# Tuning an antibody Fv against a DPANN nucleotide modification associated domain-containing protein

Target: MNEPLMEAIADEVKELLKEKNKSYGDGNITSIGKQGILIRLQEKVERLKNMIEKDIDDKESREDSWKDIIGYGIIGTMVERGGWE

Starting Fv: VH: DVQLQESGPSLVKPSQTLSLTCSVTGDGISILAWSWIRKFPGNRLEYMGFVFPNGGAYYNPSLKSRISITRDTSKNQYYLDLNSVTTEDTATYYCANDTLDYWGQGTLVTVSA VL: DIVLTQSPATLSVTPGNSVSLSCRASQSVRSELHWYQQKSHESPRLLIKYANERASGIPSRFSGSGSGTDFTLSINSVETEDFGMYFCQQSDSDPATFGGGTKLEIK

The two are predicted to dock like this:
């Protein structure tokens, strides 16, 4: 496993999550709950599936969707641990 | 195919609550959240907020505590309440799905004494 | 909020000619930029999603390009049914925001 690359991606997702939280807000996550987080994550999964099914060659859009899925995974884990707020 | 239709009053007096209903019909198995958008005179569009089936909602901070978006999943209906309206709330109001690819026809609401 | 600035405000074109419409974001929206057409007395119609992907049923004369902050909608060989308003919309950050629009009108 390429640990430097893995660590770089994790850092990118961390910064992405911080930027999005400025507009998303703590109250929004609390209001939509785990089901809302799952729905947002599902939208990104469906985006990836559509790009594969239609043979859409857009590496940047695929990476954005992957990073968003990781971000929602982090948020979901934080909510499970009671540490979102 | 999914059909969305807004309904409600076309005239509301200042300080009252604007209340609209979005009715959803058709084969809409992929709709995950319900949005409200409004278009002001002069073609400025504003995203107002959304609601998930579980009742969780997001509201544009520009509307603060004036806005409420709710749902009745048994009727396939979604509701917008905007409190304490002024003439600046005169707009065409649209309901739409979460990805904004299905829109209702829009309903013009005029706020006037 | 992310501000989307569309230019020009009005674009006059003779049918058969090609045009490009610009949308500039105040900060990166990655590729989460979408284009809509709205004709008089109609609701918005999704044309392009994710900067460059045509929505279902949209003619191939419509295409989109760009990423980050600068985006373009291109209409090759404009037809008479293409006249109306065009809006860009970003979904990268809440709240979603729209550009001020470009009016495409007959020259």
């Amino acid at each position: 496993m390429n640990e430097p690359l893995m660590e770089a991606i994790a850092d990118e997702v961390k910064e992405l999550l911080k930027e999005k939280n400025k507009s998303y807000g703590d109250g929004n996550i609390t209001s939509i709950g785990k089901q809302g987080i799952l729905i947002r994550l599902q939208e990104k999964v469906e985006r990836l599936k559509n790009m594969i099914e239609k043979d859409i060659d857009d590496k940047e859009s695929r990476e954005d969707s992957w990073k968003d899925i990781i971000g929602y995974g982090i948020i979901g884990t934080m909510v499970e641990r009671g540490g979102w707020e | 195919d999914v059909q969305l239709q807004e309904s409600g009053p076309s005239l509301v007096k200042p300080s009252q609550t604007l209340s609209l209903t979005c009715s959803v019909t058709g084969d809409g198995i992929s709709i995950l959240a319900w949005s409200w958008i409004r278009k002001f005179p002069g073609n400025r569009l504003e995203y107002m907020g959304f609601v998930f089936p579980n009742g969780g909602a997001y509201y544009n901070p520009s509307l603060k505590s004036r806005i409420s978006i709710t749902r009745d999943t048994s009727k396939n209906q979604y509701y917008l309440d905007l409190n304490s309206v002024t003439t600046e709330d005169t707009a065409t109001y649209y309901c739409a799905n979460d990805t904004l690819d299905y829109w209702g026809q829009g309903t013009l609401v005029t706020v006037s004494a | 909020d992310i501000v989307l600035t569309q230019s020009p405000a009005t674009l006059s074109v003779t049918p058969g000619n090609s045009v490009s419409l610009s949308c500039r974001a105040s900060q990166s929206v990655r590729s989460e930029l979408h284009w809509y057409q709205q004709k008089s007395h109609e609701s918005p119609r999704l044309l392009i999603k994710y900067a460059n992907e045509r929505a279902s049923g949209i003619p191939s004369r419509f295409s989109g390009s760009g990423s980050g902050t600068d985006f373009t909608l291109s209409i090759n060989s404009v037809e008479t049914e293409d006249f109306g308003m065009y809006f860009c919309q970003q979904s990268d950050s809440d709240p979603a925001t729209f550009g001020g629009g470009t009016k495409l009108e007959i020259k």

All structures here are computer models, and all binding effects are predicted from them rather than measured.

## Design 1: L:N52R

With L:N52R, predicted binding improves. (H: and L: mark the binder's heavy and light chains, each numbered sequentially; target residues have no prefix.)

In CDR-L2, asparagine hydrogen-bonds to D58, whereas arginine forms salt bridges with D58 and E60. A positive charge probably suits this acidic patch. This design becomes the parent, the best so far, on which further swaps are made.

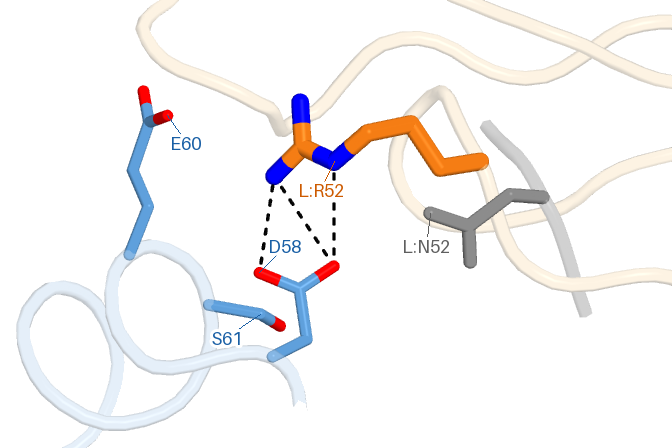
L:N52R beside D58, E60 and S61, with the old side chain gray, the new one orange and target residues blue. Here and below, any dashes link polar atoms that lie close in one sampled model; the text follows the consensus of the predictions, so the two can differ.

## Design 2: L:S93R

The L:S93R variant is predicted to bind about as well as the parent. This CDR-L3 serine only grazes K20 and S23. Arginine packs against K20, hydrogen-bonds to S23 and pairs with E19, but extra contacts need not bring a net gain. The parent stays.

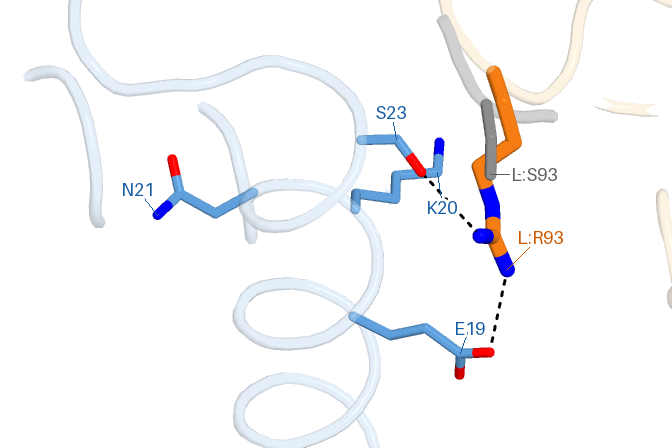
L:S93R near E19, K20 and S23.

## Design 3: H:G56L

The binder with H:G56L matches the parent in predicted binding. Leucine in CDR-H2 merely brushes S31 and I32, adding little to glycine's marginal contact, and the backbone hydrogen bond from H:A57 to S31 disappears. The swap is not kept.

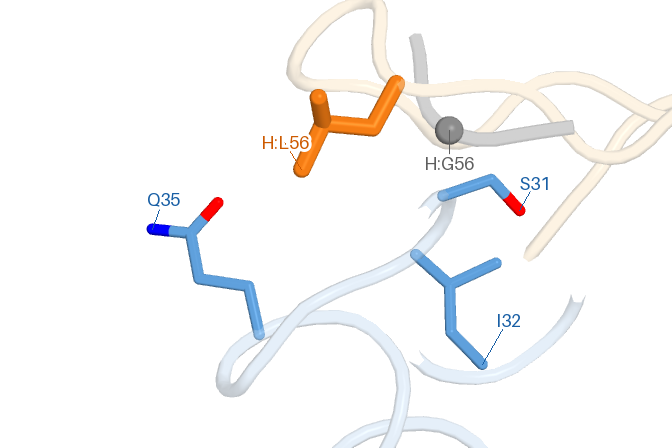
H:G56L near S31, I32 and Q35.

## Design 4: H:T99I/L:R30H

Following H:T99I/L:R30H, the complex shows impaired predicted binding. In CDR-L1, L:R30 packs against L16 and forms salt bridges with D64 and D68, despite the nearby positive K20. Shorter, mostly neutral histidine keeps only faint contact. H:99 in CDR-H3 has no consistent contact either way, so the lost arginine is the likelier cause. Both swaps are dropped.

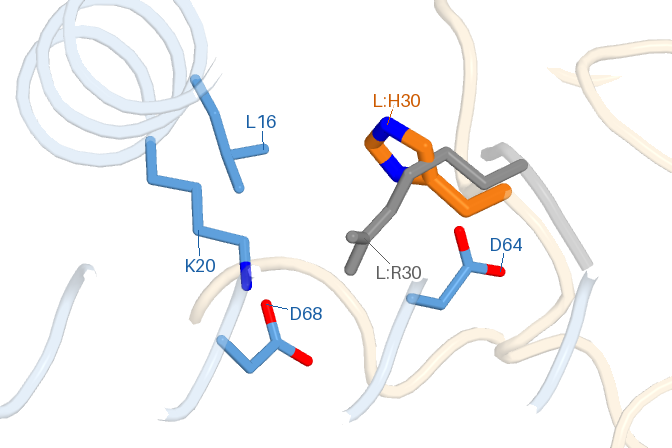
L:R30H among L16, K20, D64 and D68.

## Design 5: L:S93I

For L:S93I, the predicted verdict is no real change. Isoleucine turns serine's glancing touch on K20 and S23 into packing, apparently too little to matter. Serine stays.

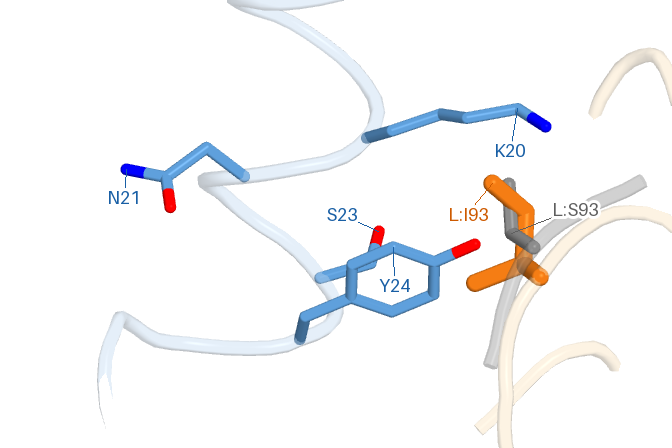
L:S93I beside K20, S23 and Y24.

## Design 6: L:S93A

The L:S93A variant is computed to be equivalent to the parent. Alanine rests against Y24 instead of skimming K20 and S23, suggesting that the serine hydroxyl contributes little. The parent is retained.

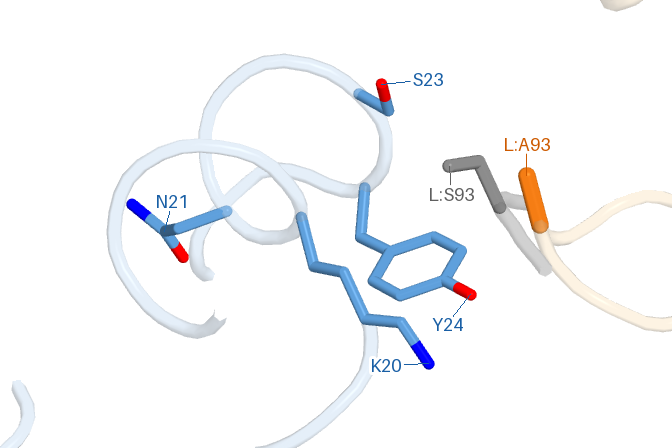
L:S93A beside K20, S23 and Y24.

## Design 7: L:R30L/L:S93Q

The binder with L:R30L/L:S93Q is predicted to fall far short of the parent. Leucine cannot form arginine's salt bridges and hardly reaches L16 or D64. Glutamine gains a hydrogen bond to S23. Since L:93 has tolerated varied side chains, suspicion falls on L:30. Neither swap is kept.

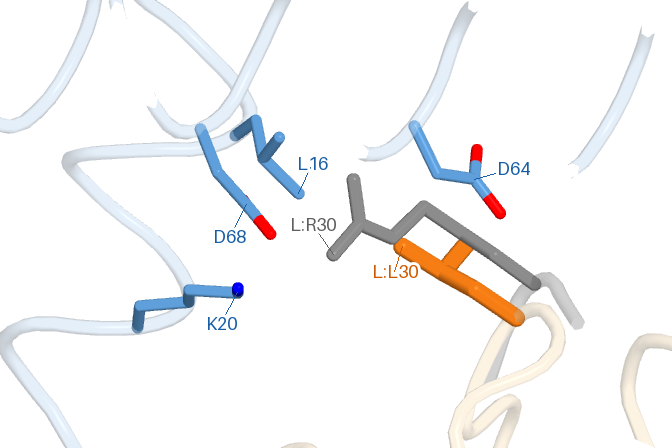
L:R30L among L16, K20, D64 and D68.

## Design 8: H:F50Y/L:R30G

After H:F50Y/L:R30G, modelled binding weakens. Glycine gives up the salt bridges to D64 and D68. In CDR-H2, phenylalanine packs against R40, while tyrosine makes only loose contact there. H:L32 also loses its packing on I39 and E43, though H:D98 gains a salt bridge to R40. Either swap could be responsible, and both are discarded.

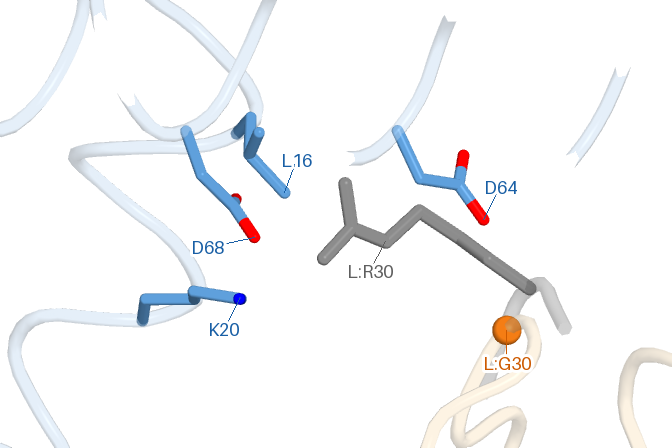
L:R30G near L16, D64 and D68.

## Design 9: H:F50L/L:R30Q

For H:F50L/L:R30Q, the prediction is weaker binding. Glutamine still packs against D64 but lacks the charge for salt bridges, and leucine largely loses phenylalanine's contact with R40. New contacts from H:P53 and H:N54 to Q35 apparently do not compensate. The parent stands.

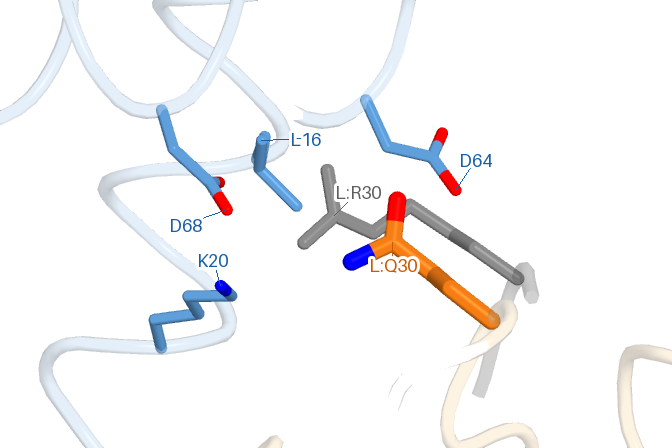
L:R30Q near L16, D64 and D68.

## Design 10: H:D98N

The H:D98N variant is expected to bind much like the parent. The CDR-H3 aspartate sits close to the equally negative E43, and asparagine replaces that repulsion with a hydrogen bond. This looks favorable, so the contacts do not explain the flat result. Aspartate remains.

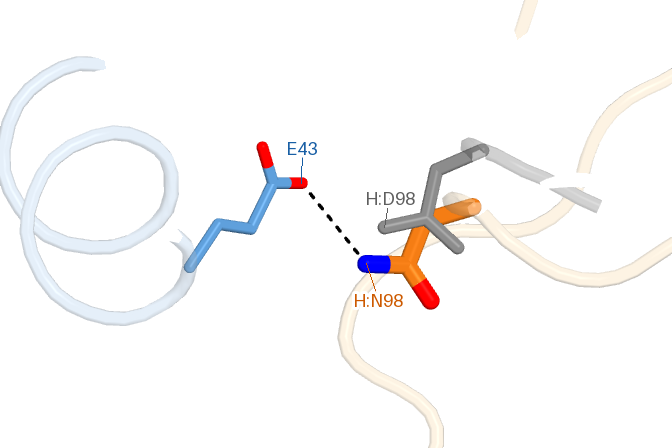
H:D98N beside E43.

## Design 11: H:Y58L/L:E32Y

The binder with H:Y58L/L:E32Y is predicted to outbind the parent. The CDR-L1 glutamate pairs with K44 but lies near the negative D68. Tyrosine, whose neutral hydroxyl can donate and accept, hydrogen-bonds to both while its ring packs against D64 and D68. In CDR-H2, leucine preserves the packing on N28. The contacts point to L:Y32, though neither swap is tested alone. Both enter the new parent.

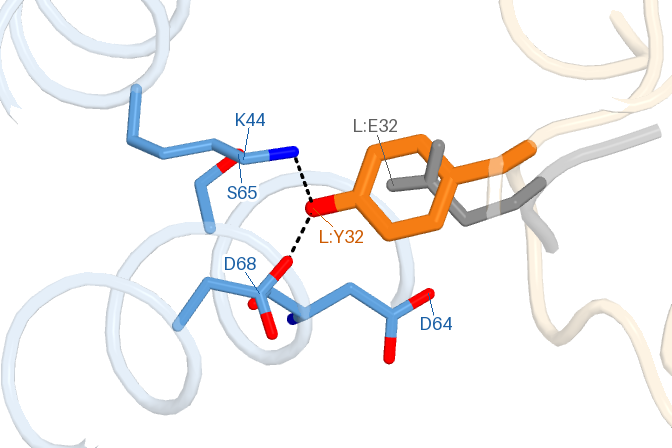
L:E32Y among K44, D64 and D68.

## Design 12: H:N54D/L:R30A/L:Y50L/L:D92Y

Following H:N54D/L:R30A/L:Y50L/L:D92Y, predicted binding drops sharply. The model cannot place this variant reliably, so its contacts are unknown. In the parent, H:N54 hydrogen-bonds to Q35, L:R30 pairs with D64 and D68, L:Y50 packs against R47, and L:D92 pairs with K20. Disturbing them all together may be too much. None of the swaps is kept.

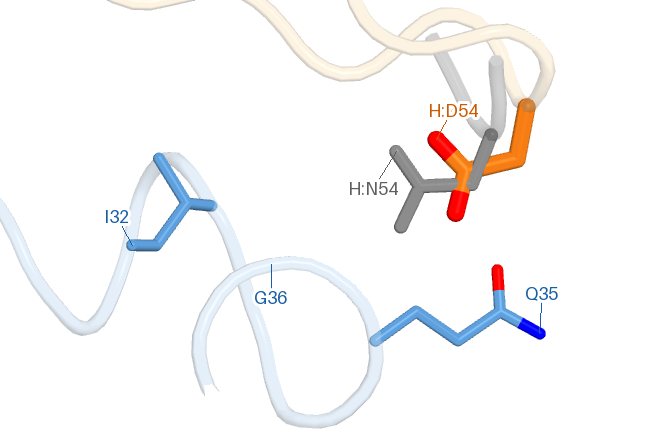
H:N54D near I32, Q35 and G36, with the variant superimposed on the parent's pose.

## Design 13: H:D98R/L:Q27H/L:K49E/L:S93F

For H:D98R/L:Q27H/L:K49E/L:S93F, the computed verdict is improved binding. H:R98 turns repulsion from E43 into a salt bridge, although it lies near the positive R40. L:H27 in CDR-L1 newly hydrogen-bonds to E19, and L:F93 spreads its ring across K20, S23 and Y24. Framework position L:49 makes no lasting contact before or after, and H:F50 loses its packing on R40. Credit cannot be divided, and the whole set passes into the new parent.

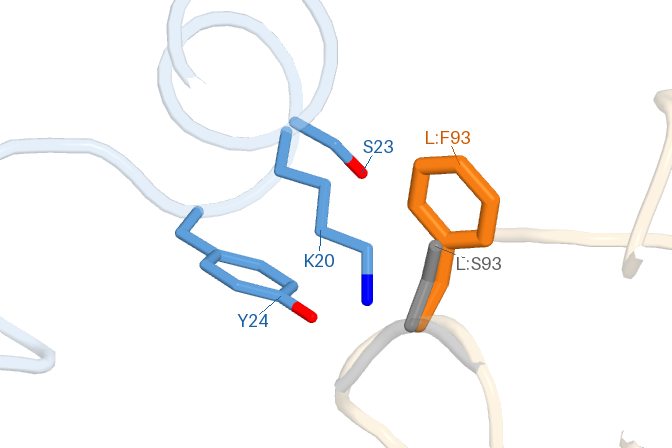
L:S93F against K20, S23 and Y24.

## Design 14: L:R52K

The L:R52K variant is predicted to equal the parent. Lysine only grazes D58 and E60, without arginine's salt bridges. Positive charge near this patch may therefore matter more than exact pairing. Arginine is retained.

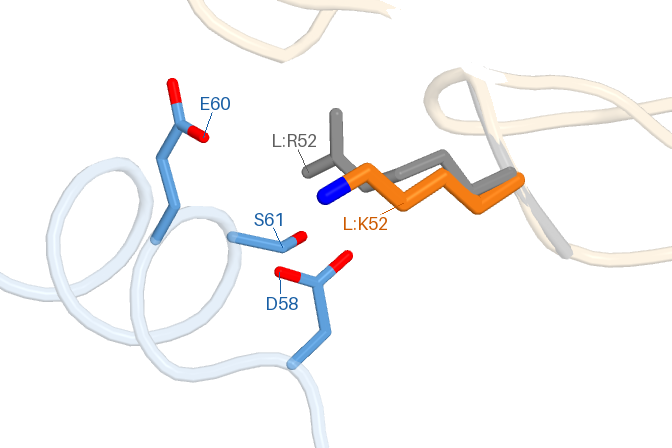
L:R52K near D58, E60 and S61.

## Design 15: H:P53I/H:N54T/L:R30Q/L:F93L

The binder with H:P53I/H:N54T/L:R30Q/L:F93L underperforms the parent in the prediction. Isoleucine loses proline's packing on I39. Threonine packs there instead but lacks asparagine's hydrogen bond to the I32 backbone. Glutamine reduces the D68 salt bridge to a hydrogen bond, leucine misses S23, and L:H27 leaves E19. With losses so scattered, no single cause emerges. The parent stays.

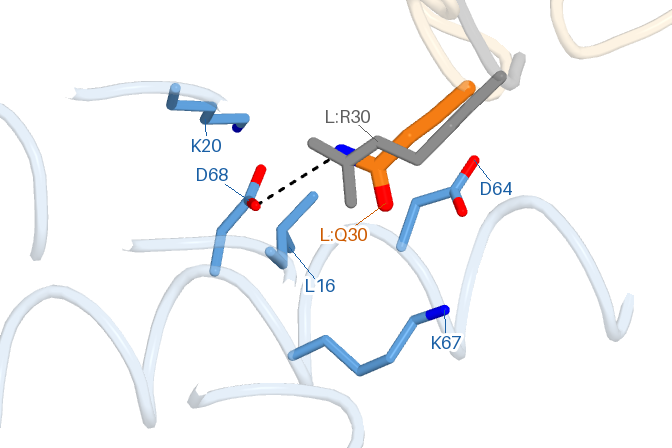
L:R30Q near L16, D64 and D68.

## Design 16: L:S31K

Following L:S31K, modelled binding is essentially unchanged. In CDR-L1, lysine gains a salt bridge to D58 but gives up serine's side-chain hydrogen bond to D64, while L:R52 loses its pairing with E60. These changes may cancel, and the swap is not adopted.

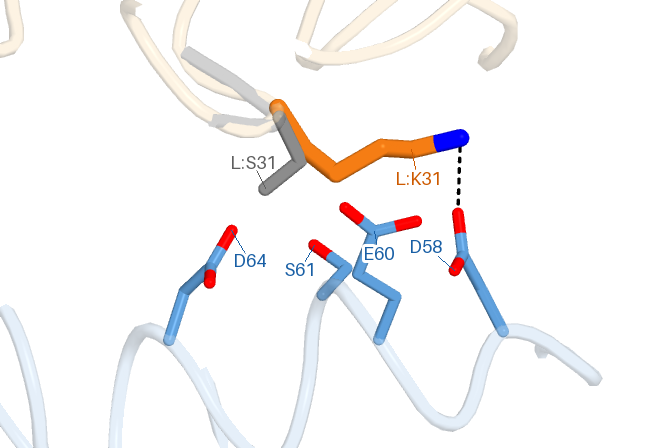
L:S31K among D58, E60, S61 and D64.

## Design 17: H:F52L/H:A57S/L:R52N/L:F93S

With H:F52L/H:A57S/L:R52N/L:F93S, predicted binding worsens. In CDR-H2, phenylalanine covers I32, G36, I39 and R40, whereas the smaller leucine reaches only I32 and G36. H:57 stays peripheral. The light-chain reversions remove the salt bridges to D58 and E60 and the packing across K20, S23 and Y24. Design 1 suggests that L:R52N accounts for part of the loss. All are dropped.

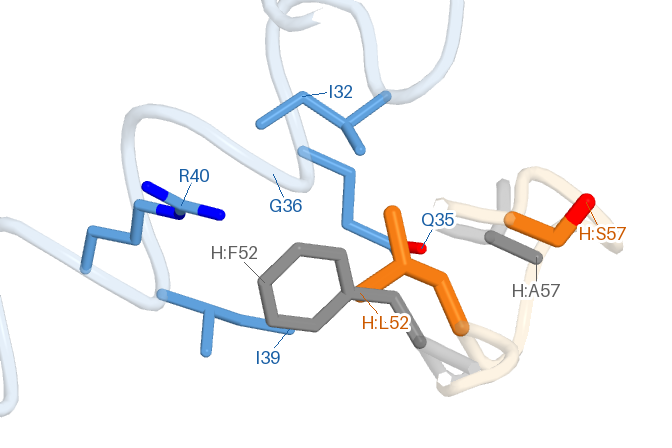
H:F52L/H:A57S near I32, G36, I39 and R40.

## Design 18: L:F93I/L:D94Y

The L:F93I/L:D94Y variant is predicted to be a weaker binder than the parent. Isoleucine keeps K20 but loses S23 and Y24. Its CDR-L3 neighbor still packs against Y24 as tyrosine but forfeits aspartate's salt bridge to R40. Either loss could matter, and the parent stands.

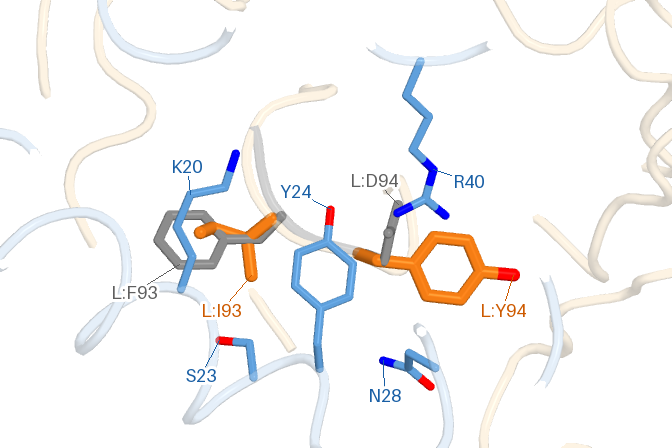
L:F93I/L:D94Y near K20, S23, Y24 and R40.

## What this target wants

Design 13 is the best overall, carrying H:Y58L/H:D98R/L:Q27H/L:E32Y/L:K49E/L:N52R/L:S93F. Its interface is modelled confidently, and its predicted binding is far better than the starting Fv's.

Final Fv: VH: DVQLQESGPSLVKPSQTLSLTCSVTGDGISILAWSWIRKFPGNRLEYMGFVFPNGGALYNPSLKSRISITRDTSKNQYYLDLNSVTTEDTATYYCANRTLDYWGQGTLVTVSA VL: DIVLTQSPATLSVTPGNSVSLSCRASHSVRSYLHWYQQKSHESPRLLIEYARERASGIPSRFSGSGSGTDFTLSINSVETEDFGMYFCQQSDFDPATFGGGTKLEIK

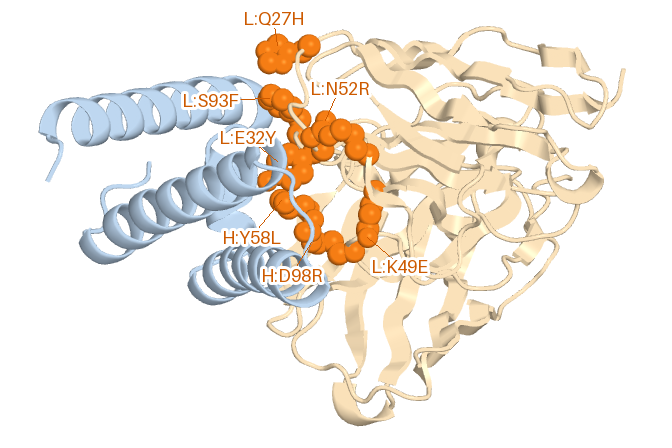
The final complex, with the target pale blue, the binder pale orange and side chains that differ from the start as orange spheres.

The predictions favor positive side chains facing the target's acidic residues: arginine or lysine at L:52 near D58 and E60, and arginine at L:30 near D64 and D68. Every design replacing L:R30 fares worse, though each also carries other swaps. The best design also pairs H:R98 with E43 and L:H27 with E19, and sets acidic L:D92, L:D94 and L:E53 against K20, R40 and R47.

Aromatic rings appear to suit the helical surfaces: H:F52 over I32, G36 and I39, L:F93 across K20, S23 and Y24, and L:Y32 where its hydroxyl can link K44 and D68. These preferences rest on combined swaps and are less certain.

The predictions argue against removing the charges at L:30 and L:52 and, more tentatively, against shrinking H:F52 or L:F93 or replacing L:D94. They show little return from bulk at H:56, or from a new salt bridge that displaces existing contacts.